Side-chain swaps in a nanobody against a bacterial pterin-4-alpha-carbinolamine dehydratase

The surface covered by the binder was mostly helical. It comprised a stretch near the target's N terminus, parts of helices from the middle and far end of the chain, and neighbouring loop residues. The target was a putative pterin-4-alpha-carbinolamine dehydratase from bacteria, and the binder was a nanobody (VHH) of 116 residues. All structures and binding outcomes described here came from computational prediction, and none was measured.

Target sequence: MNLMELASKKCIPCSTDATPMAREEAEKLVRALNGWSPAEFNGILKLQKDFIFKNFKEAIAFTNKVADIAEAEGHHPNIRIHKWNHVEIENFTHKINGLSENDFILAAKIDSITRSESTNTSE

Starting nanobody: EVQLVESGGGLVQAGGSLRLFCAASGFTVSDYSMAWLRQAPGKRREWVALIFPTGITLYADSVKDRFTISRDNAKNTVSLQMNSLKPEDTAIYFCARVDPTGGLLWGQGTQVTVSS

This is the structural model for those sequences.
């Protein structure tokens, strides 16, 4: 599965019976993405990436585009603006306290924001 | 009745340009992710360009900065501007509507042939 195939999908709500993705499986899917890392916090595996922009206004503009995608998908990341020009995105599925395919679909769509810009921009 | 009809293919010399068109009927193109895919002889169908309902676009690395996907919501069409064409771009080009699970509805395709 490549980035475009993954990004083409829509997030679909997980069943209550779903189990969180194992780290091995998450690491395989991460290879379709650019610069995302599986990271564990208090036993919960999450998917994170830090984006760097030229200035604070561009960081805010990116955050607003992420919000548009998240609303359209019905699946929302944690977002942290820090160091004035960094945006950290963290995806996981609360219902299962871990990763689902939705977290990777969302990450692929978020990656497309920066890839749709000129190749000479940050990211 | 849902249909996609591609046009604009043809023979062009390397370095040249073509613009492909995809006319959609039976649905609104801006409600779906729309894509261009291609298949060269003896090869698997590959993704070329994608446009989301939001208007955000995504391209295969091999065509990035040479191809541009766009849509015209008033005409209910999707197009692919192809510049700086190379012989390896020779393929049948398909327009596709992407359903939410990643399933595709295809057109018939249009042939693009790039001579050296």
């Amino acid at each position: 599965m490549n980035l475009m195939e993954l990004a083409s999908k829509k997030c679909i709500p997980c069943s209550t019976d779903a189990t969180p993705m194992a780290r091995e499986e998450a690491e395989k899917l991460v290879r379709a993405l650019n610069g995302w890392s599986p990271a564990e916090f208090n036993g919960i595996l999450k998917l994170q990436k830090d984006f760097i922009f030229k200035n604070f206004k561009e960081a805010i503009a990116f955050t607003n585009k992420v919000a548009d995608i998240a609303e359209a998908e019905g699946h929302h990341p944690n977002i942290r603006i820090h160091k004035w020009n960094h945006v950290e995105i963290e995806n996981f599925t609360h219902k299962i306290n871990g990763l689902s395919e939705n977290d990777f679909i969302l990450a692929a769509k978020i990656d497309s924001i920066t890839r749709s810009e000129s190749t000479n921009t940050s990211e | 009745e849902v249909q996609l009809v591609e046009s604009g293919g043809g023979l062009v010399q390397a370095g040249g340009s073509l613009r492909l068109f995809c006319a959609a009927s039976g649905f609104t193109v801006s409600d779906y992710s729309m894509a261009w895919l291609r298949q060269a002889p003896g090869k698997r169908r590959e993704w070329v360009a994608l446009i989301f309902p939001t208007g955000i676009t995504l391209y295969a690395d091999s065509v990035k900065d040479r191809f541009t996907i766009s849509r015209d919501n008033a005409k209910n069409t999707v197009s692919l501007q192809m510049n700086s064409l190379k012989p390896e771009d020779t393929a049948i080009y398909f327009c596709a509507r992407v359903d939410p699970t990643g399933g595709l509805l295809w057109g018939q395709g249009t042939q693009v042939t790039v001579s050296s």

Residues were numbered sequentially along each chain, without an antibody numbering scheme. Every swap was made in the nanobody, and each step was built on the running best and compared with it. The starting design, which the prediction could not place reliably on the target, served as the first running best.

1. The first step, G102->W in CDR3, was predicted to be harmful. It put the largest aromatic side chain where there had been none, and removed the backbone freedom of glycine. The nanobody had no dependable placement before or after, so there were no contacts to explain the result. The starting design remained the running best.

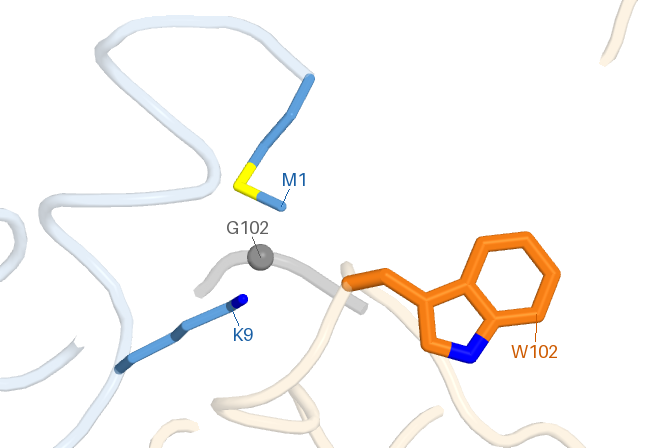
G102->W near target M1 and K9, with the old binder laid onto the new pose and, as in all close-ups, the old side chain gray, the new one orange and target residues blue. Only one of the repeated predictions is pictured each time, with dashes for its possible hydrogen bonds; the text goes by what most predictions agree on, which may be fewer bonds.

2. T57->Y and L58->S in CDR2 were combined with P100->E in CDR3, and the predicted effect was negative. Together they added an aromatic ring, traded a hydrophobic side chain for a small polar one, and replaced a rigid proline with a flexible acid. The binding mode stayed uncertain, and the loss could not be traced to any one swap. All three were dropped.

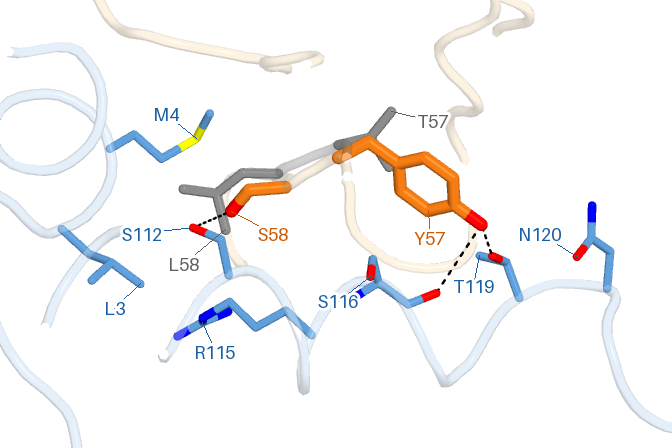
L58->S and T57->Y, with target residues including L3, M4, S112 and R115.

3. Pairing L58->Q in CDR2 with T101->Y in CDR3 was predicted to weaken binding. Glutamine made position 58 polar, while tyrosine added bulk to CDR3. Again the nanobody found no settled position, leaving no structural explanation, and the starting design stayed in place.

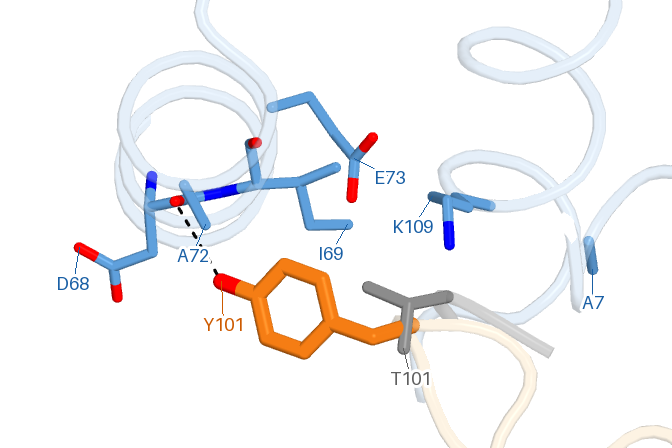
T101->Y with target residues including D68, I69, A72 and K109, the old binder laid onto the new pose.

4. S33->N in CDR1 and F52->M in CDR2 were together predicted to be helpful. For the first time the nanobody took up a well-defined position. Its N33 lay against target S8 and formed a hydrogen bond to that residue's backbone, while its M52 rested against target K109. Asparagine reaches farther than serine, and flexible methionine can follow the hydrocarbon stem of a lysine more readily than a rigid ring can. Either feature might have helped, but the swaps were not separated. Both entered the running best.

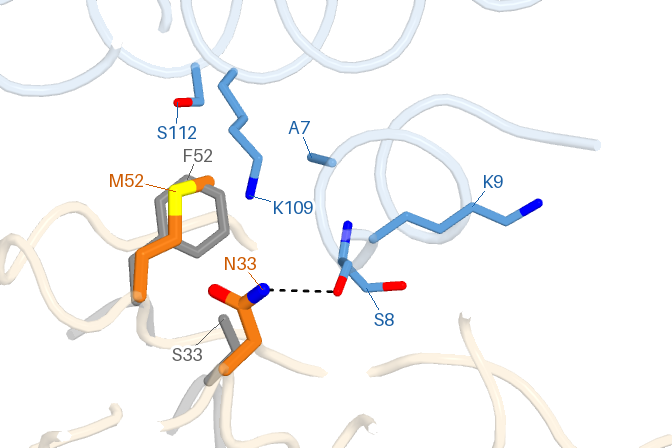
F52->M and S33->N, with target A7, S8, K9, K109 and S112.

5. For M52->Y in CDR2 with P100->L in CDR3, the predicted effect was strongly negative. In the running best, M52 had met target K109, and P100 had sat against target K10, with a hydrogen bond joining their backbones. After the swaps the nanobody could no longer be placed reliably. A ring at 52 may have fitted poorly, or the loss of proline may have loosened the CDR3 shape that presented the backbone to K10. Neither swap was kept.

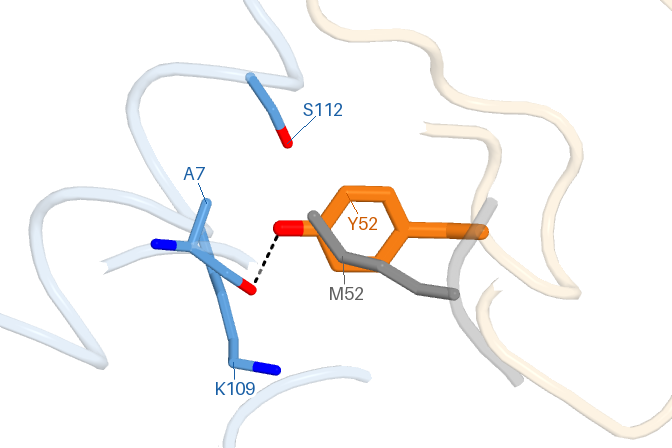
M52->Y, with target A7, K109 and S112.

6. The single swap I56->M in CDR2 was predicted to weaken binding. The nanobody's I56 had been in contact with target I69 and S112, and with methionine there the placement became uncertain. Both side chains are hydrophobic, but methionine is longer, unbranched and more mobile. It may have supported this particular version of the loop less well, although no dependable new contacts were available to show that. The running best kept I56.

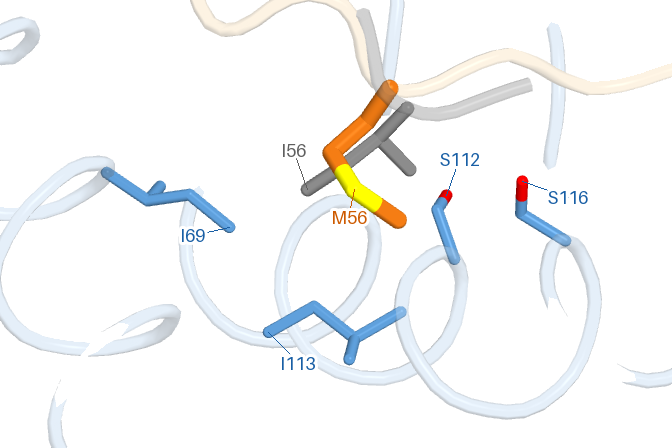
I56->M, with target I69, S112, I113 and S116.

7. T54->I in CDR2 had a positive predicted effect. Threonine had only grazed target D68 and A72, whereas isoleucine settled against target I69. The swap preserved the branching next to the backbone while replacing a hydroxyl with a larger hydrocarbon group. The gain probably came from covering more of the nonpolar surface at I69, beside the contact already made by the nanobody's I56. I54 was carried forward.

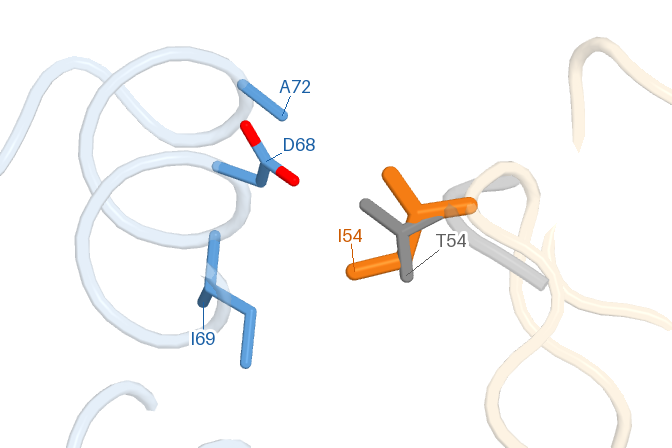
T54->I, with target D68, I69 and A72.

8. Changing the same position again, I54->F, was predicted to be harmful. Phenylalanine lay against target D68 and A72 and gave up the contact with I69. Elsewhere, the nanobody's N33 no longer fitted closely against target S8, and its framework residue W47 lost contact with target E5. The ring seemed to have exchanged a good hydrophobic partner for a partly charged surface and shifted the binder in doing so. Both threonine and phenylalanine had missed I69, which suggested that meeting it mattered more than size. I54 stayed.

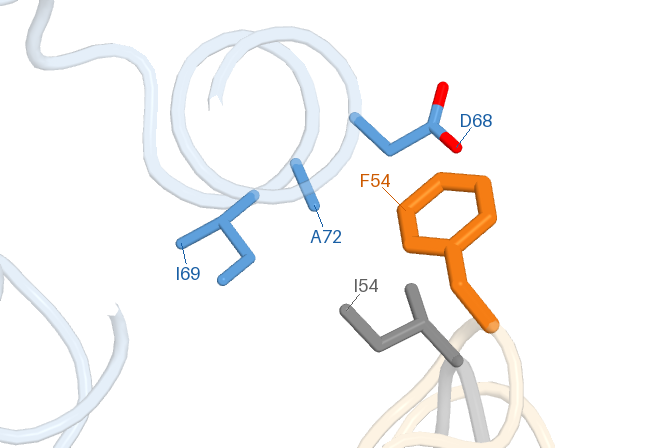
I54->F, with target D68, I69 and A72.

9. The next step combined N33->D in CDR1, L58->Y in CDR2 and V98->S in CDR3, and was predicted to weaken binding greatly. Beforehand, N33 had hydrogen-bonded to the backbone of target S8, V98 had also touched S8, and L58 had lain against target L3, M4 and R115. Afterwards no clear binding mode remained. Aspartate lacks the amide hydrogens that asparagine can donate, serine offers less nonpolar surface than valine, and tyrosine needs more room than leucine. Any of these could have contributed, and the whole set was discarded.

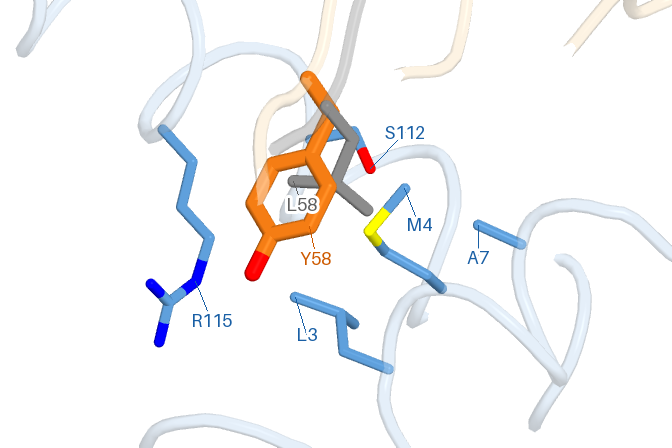
L58->Y, with target L3, M4, A7, S112 and R115.

10. Three CDR2 swaps, M52->L, I56->M and L58->I, were jointly predicted to strengthen binding. L52 kept the contact with target K109. M56 retained target I69 and S112 and also reached I113. I58 kept target M4 and met S112, giving up L3 and R115. The nanobody's N33 lost its close fit against target S8 but held its hydrogen bond. The loop appeared to have rearranged its hydrophobic side chains around S112 and I113, though this step alone could not apportion the credit. I56->M had been unfavorable in step 6, so its effect probably depended on its neighbours. All three swaps joined the running best.

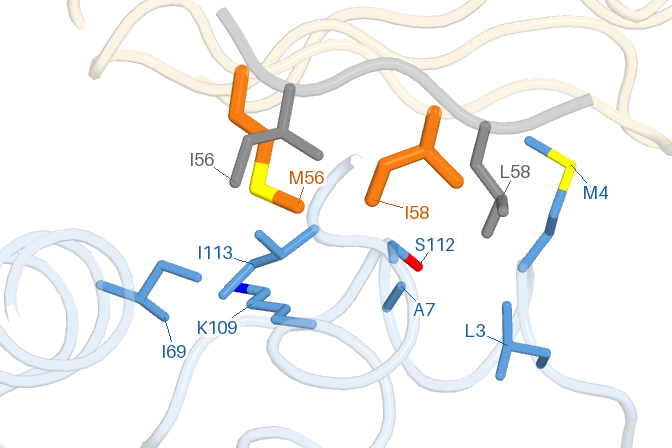
L58->I and I56->M, with target residues including M4, I69, S112 and I113.

11. P53->T in CDR2 was predicted to be helpful. Neither proline nor threonine made a lasting contact with the target, so the contacts did not explain the gain. Position 53 lay between the nanobody's L52 and I54, and releasing the proline's constraint on the backbone may have let those residues sit more comfortably. T53 was carried forward.

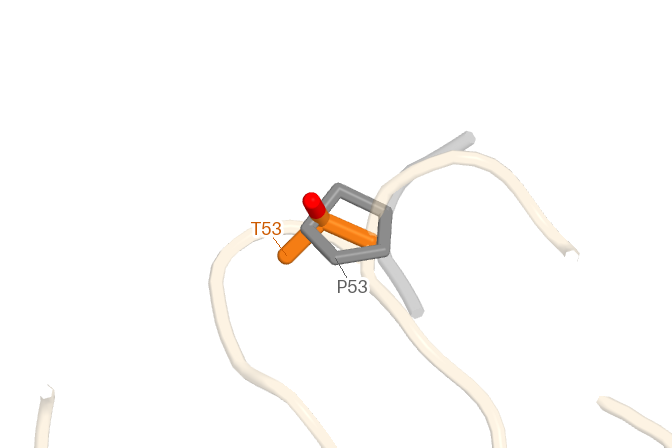
P53->T, with no target residue close enough to be drawn.

12. Restoring leucine with I58->L had a negative predicted effect. Isoleucine had touched both target M4 and S112, while leucine held only S112. The nanobody's M56 picked up a contact with target K109, which evidently did not compensate. The two side chains are isomers, so the difference pointed to shape: in this version of the loop, branching nearer the backbone seemed better suited to bridging M4 and S112. The running best retained I58.

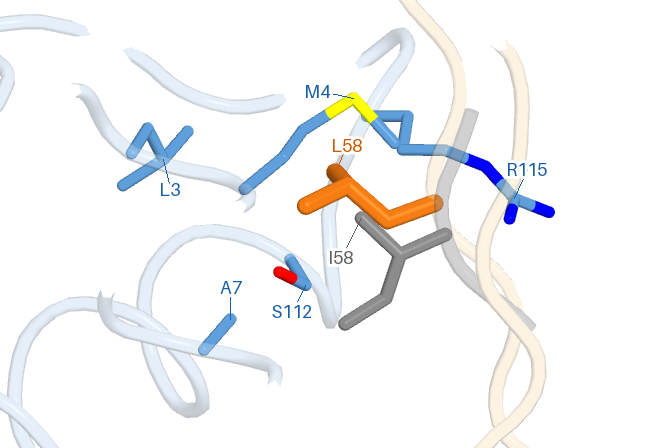
I58->L, with target L3, M4, A7, S112 and R115.

13. The reversal M56->I was predicted to weaken binding. Methionine had spanned target I69, S112 and I113, but the shorter isoleucine reached only I69. A salt bridge appeared between the nanobody's D61 and target R115 without making up the loss. Set beside step 6, this reversed the preference at position 56. The reach of methionine apparently paid off only once the surrounding CDR2 residues had changed. M56 was retained.

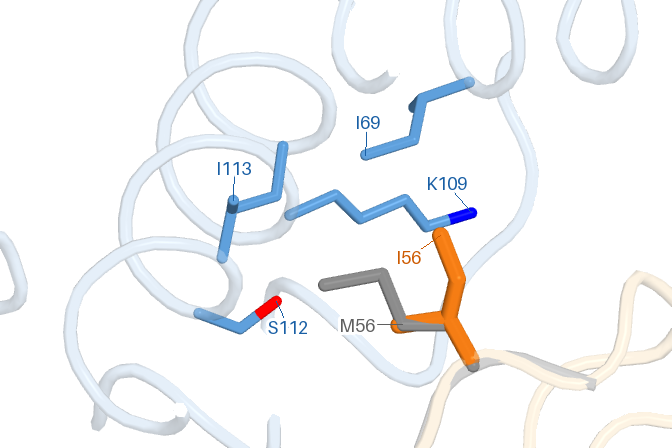
M56->I, with target I69, K109, S112 and I113.

14. T101->N in CDR3 was predicted to be harmless, with about the same result as the running best. Both threonine and asparagine merely brushed target K9 and I12. Exchanging one small polar side chain for another at the edge of the interface probably left little to gain or lose. With no advantage to the swap, T101 stayed.

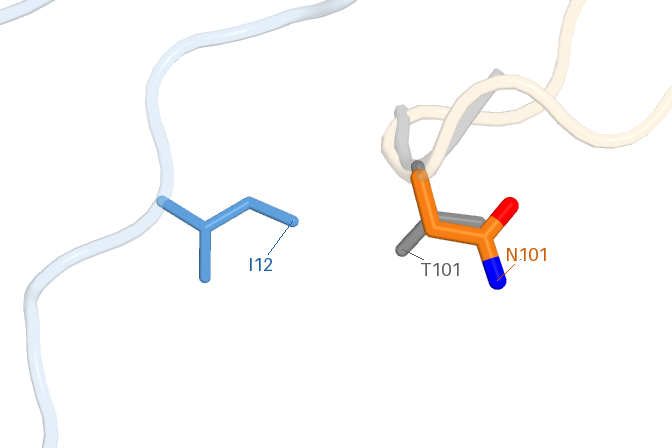
T101->N, with target I12.

15. N33->I in CDR1 was predicted to be very harmful. The hydrogen bond to the backbone of target S8 disappeared, and isoleucine made only glancing contact with target A7, S8, K9 and K109. Other parts of the nanobody suffered too: W47 lost target E5, V98 lost S8, and P100 lost its backbone hydrogen bond with K10. New contacts from L50 to target M4, from I54 to target D68 and from D61 to target R115 did not offset this. Isoleucine has no side-chain group for hydrogen bonding, and the spread of the changes suggested that N33 had been holding the binder in register. It was kept.

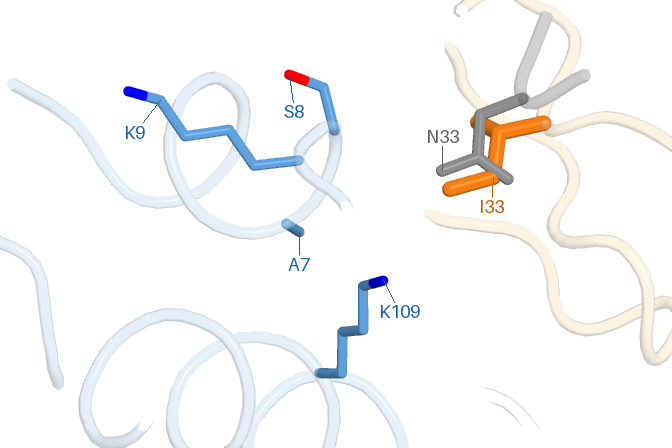
N33->I, with target A7, S8, K9 and K109.

16. For N33->Q in CDR1 together with I58->M in CDR2, the predicted effect was sharply negative. N33 had bonded to the backbone of target S8 and I58 had bridged target M4 and S112, but the new design had no reliable placement. Glutamine kept the amide while moving it one carbon farther out, perhaps too far for the same bond. Methionine gave up the branched shape at 58. The two effects could not be separated, and neither swap was adopted.

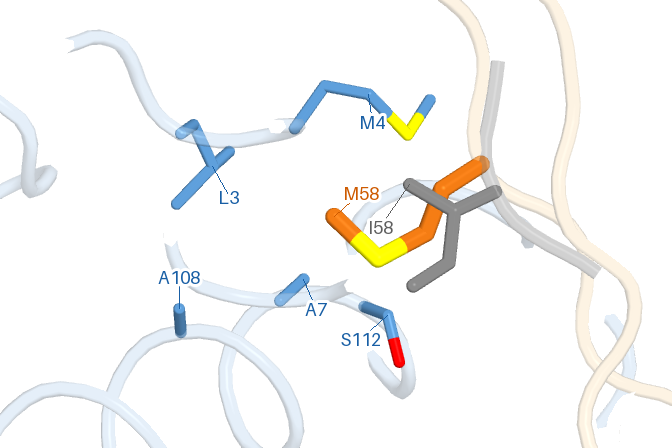
I58->M, with target L3, M4, A7, A108 and S112.

The best design overall was the one from step 11, carrying S33->N, F52->L, P53->T, T54->I, I56->M and L58->I. It was predicted to bind far better than the starting nanobody, and its interface was modelled with confidence.

Final nanobody: EVQLVESGGGLVQAGGSLRLFCAASGFTVSDYNMAWLRQAPGKRREWVALILTIGMTIYADSVKDRFTISRDNAKNTVSLQMNSLKPEDTAIYFCARVDPTGGLLWGQGTQVTVSS

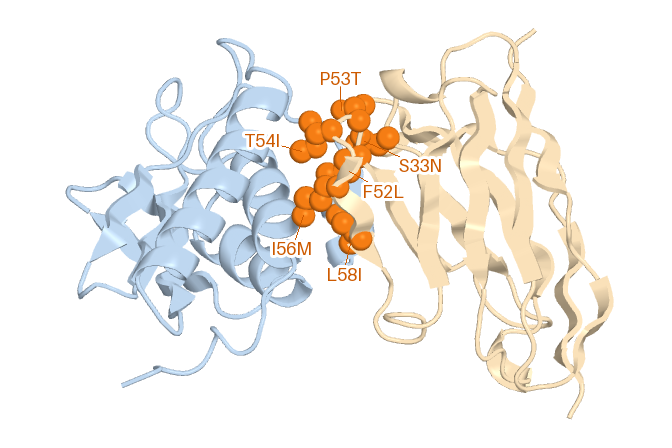
The whole final complex, with the target pale blue, the binder pale orange and the side chains that differ from the start shown as orange spheres.

For this target, the predictions favored hydrogen bonds to the backbone near its N terminus, combined with a closely fitted hydrophobic CDR2. Asparagine at nanobody position 33 bonded to target S8, and the backbone of P100 bonded to target K10. The nanobody's W47, L50 and V98 surrounded S8, with W47 also covering target M4 and E5, and L50 covering A7. In CDR2 the favored side chains were aliphatic: leucine at 52 against target K109, isoleucine at 54 against I69, methionine at 56 across I69, S112 and I113, and isoleucine at 58 between M4 and S112. Threonine was preferred to proline at 53 despite making no steady contact, and position 101 accepted threonine or asparagine.

The predictions argued most strongly against replacing N33 once the pose had formed, although only isoleucine was tested there alone. They also disfavored phenylalanine at 54 and, in the final loop, isoleucine at 56 or leucine at 58. Designs that added an aromatic residue or replaced P100 all fared worse, but most carried other swaps as well. A salt bridge to target R115 did not make up for lost contacts, and the choice at 56 had to be judged together with the rest of the loop.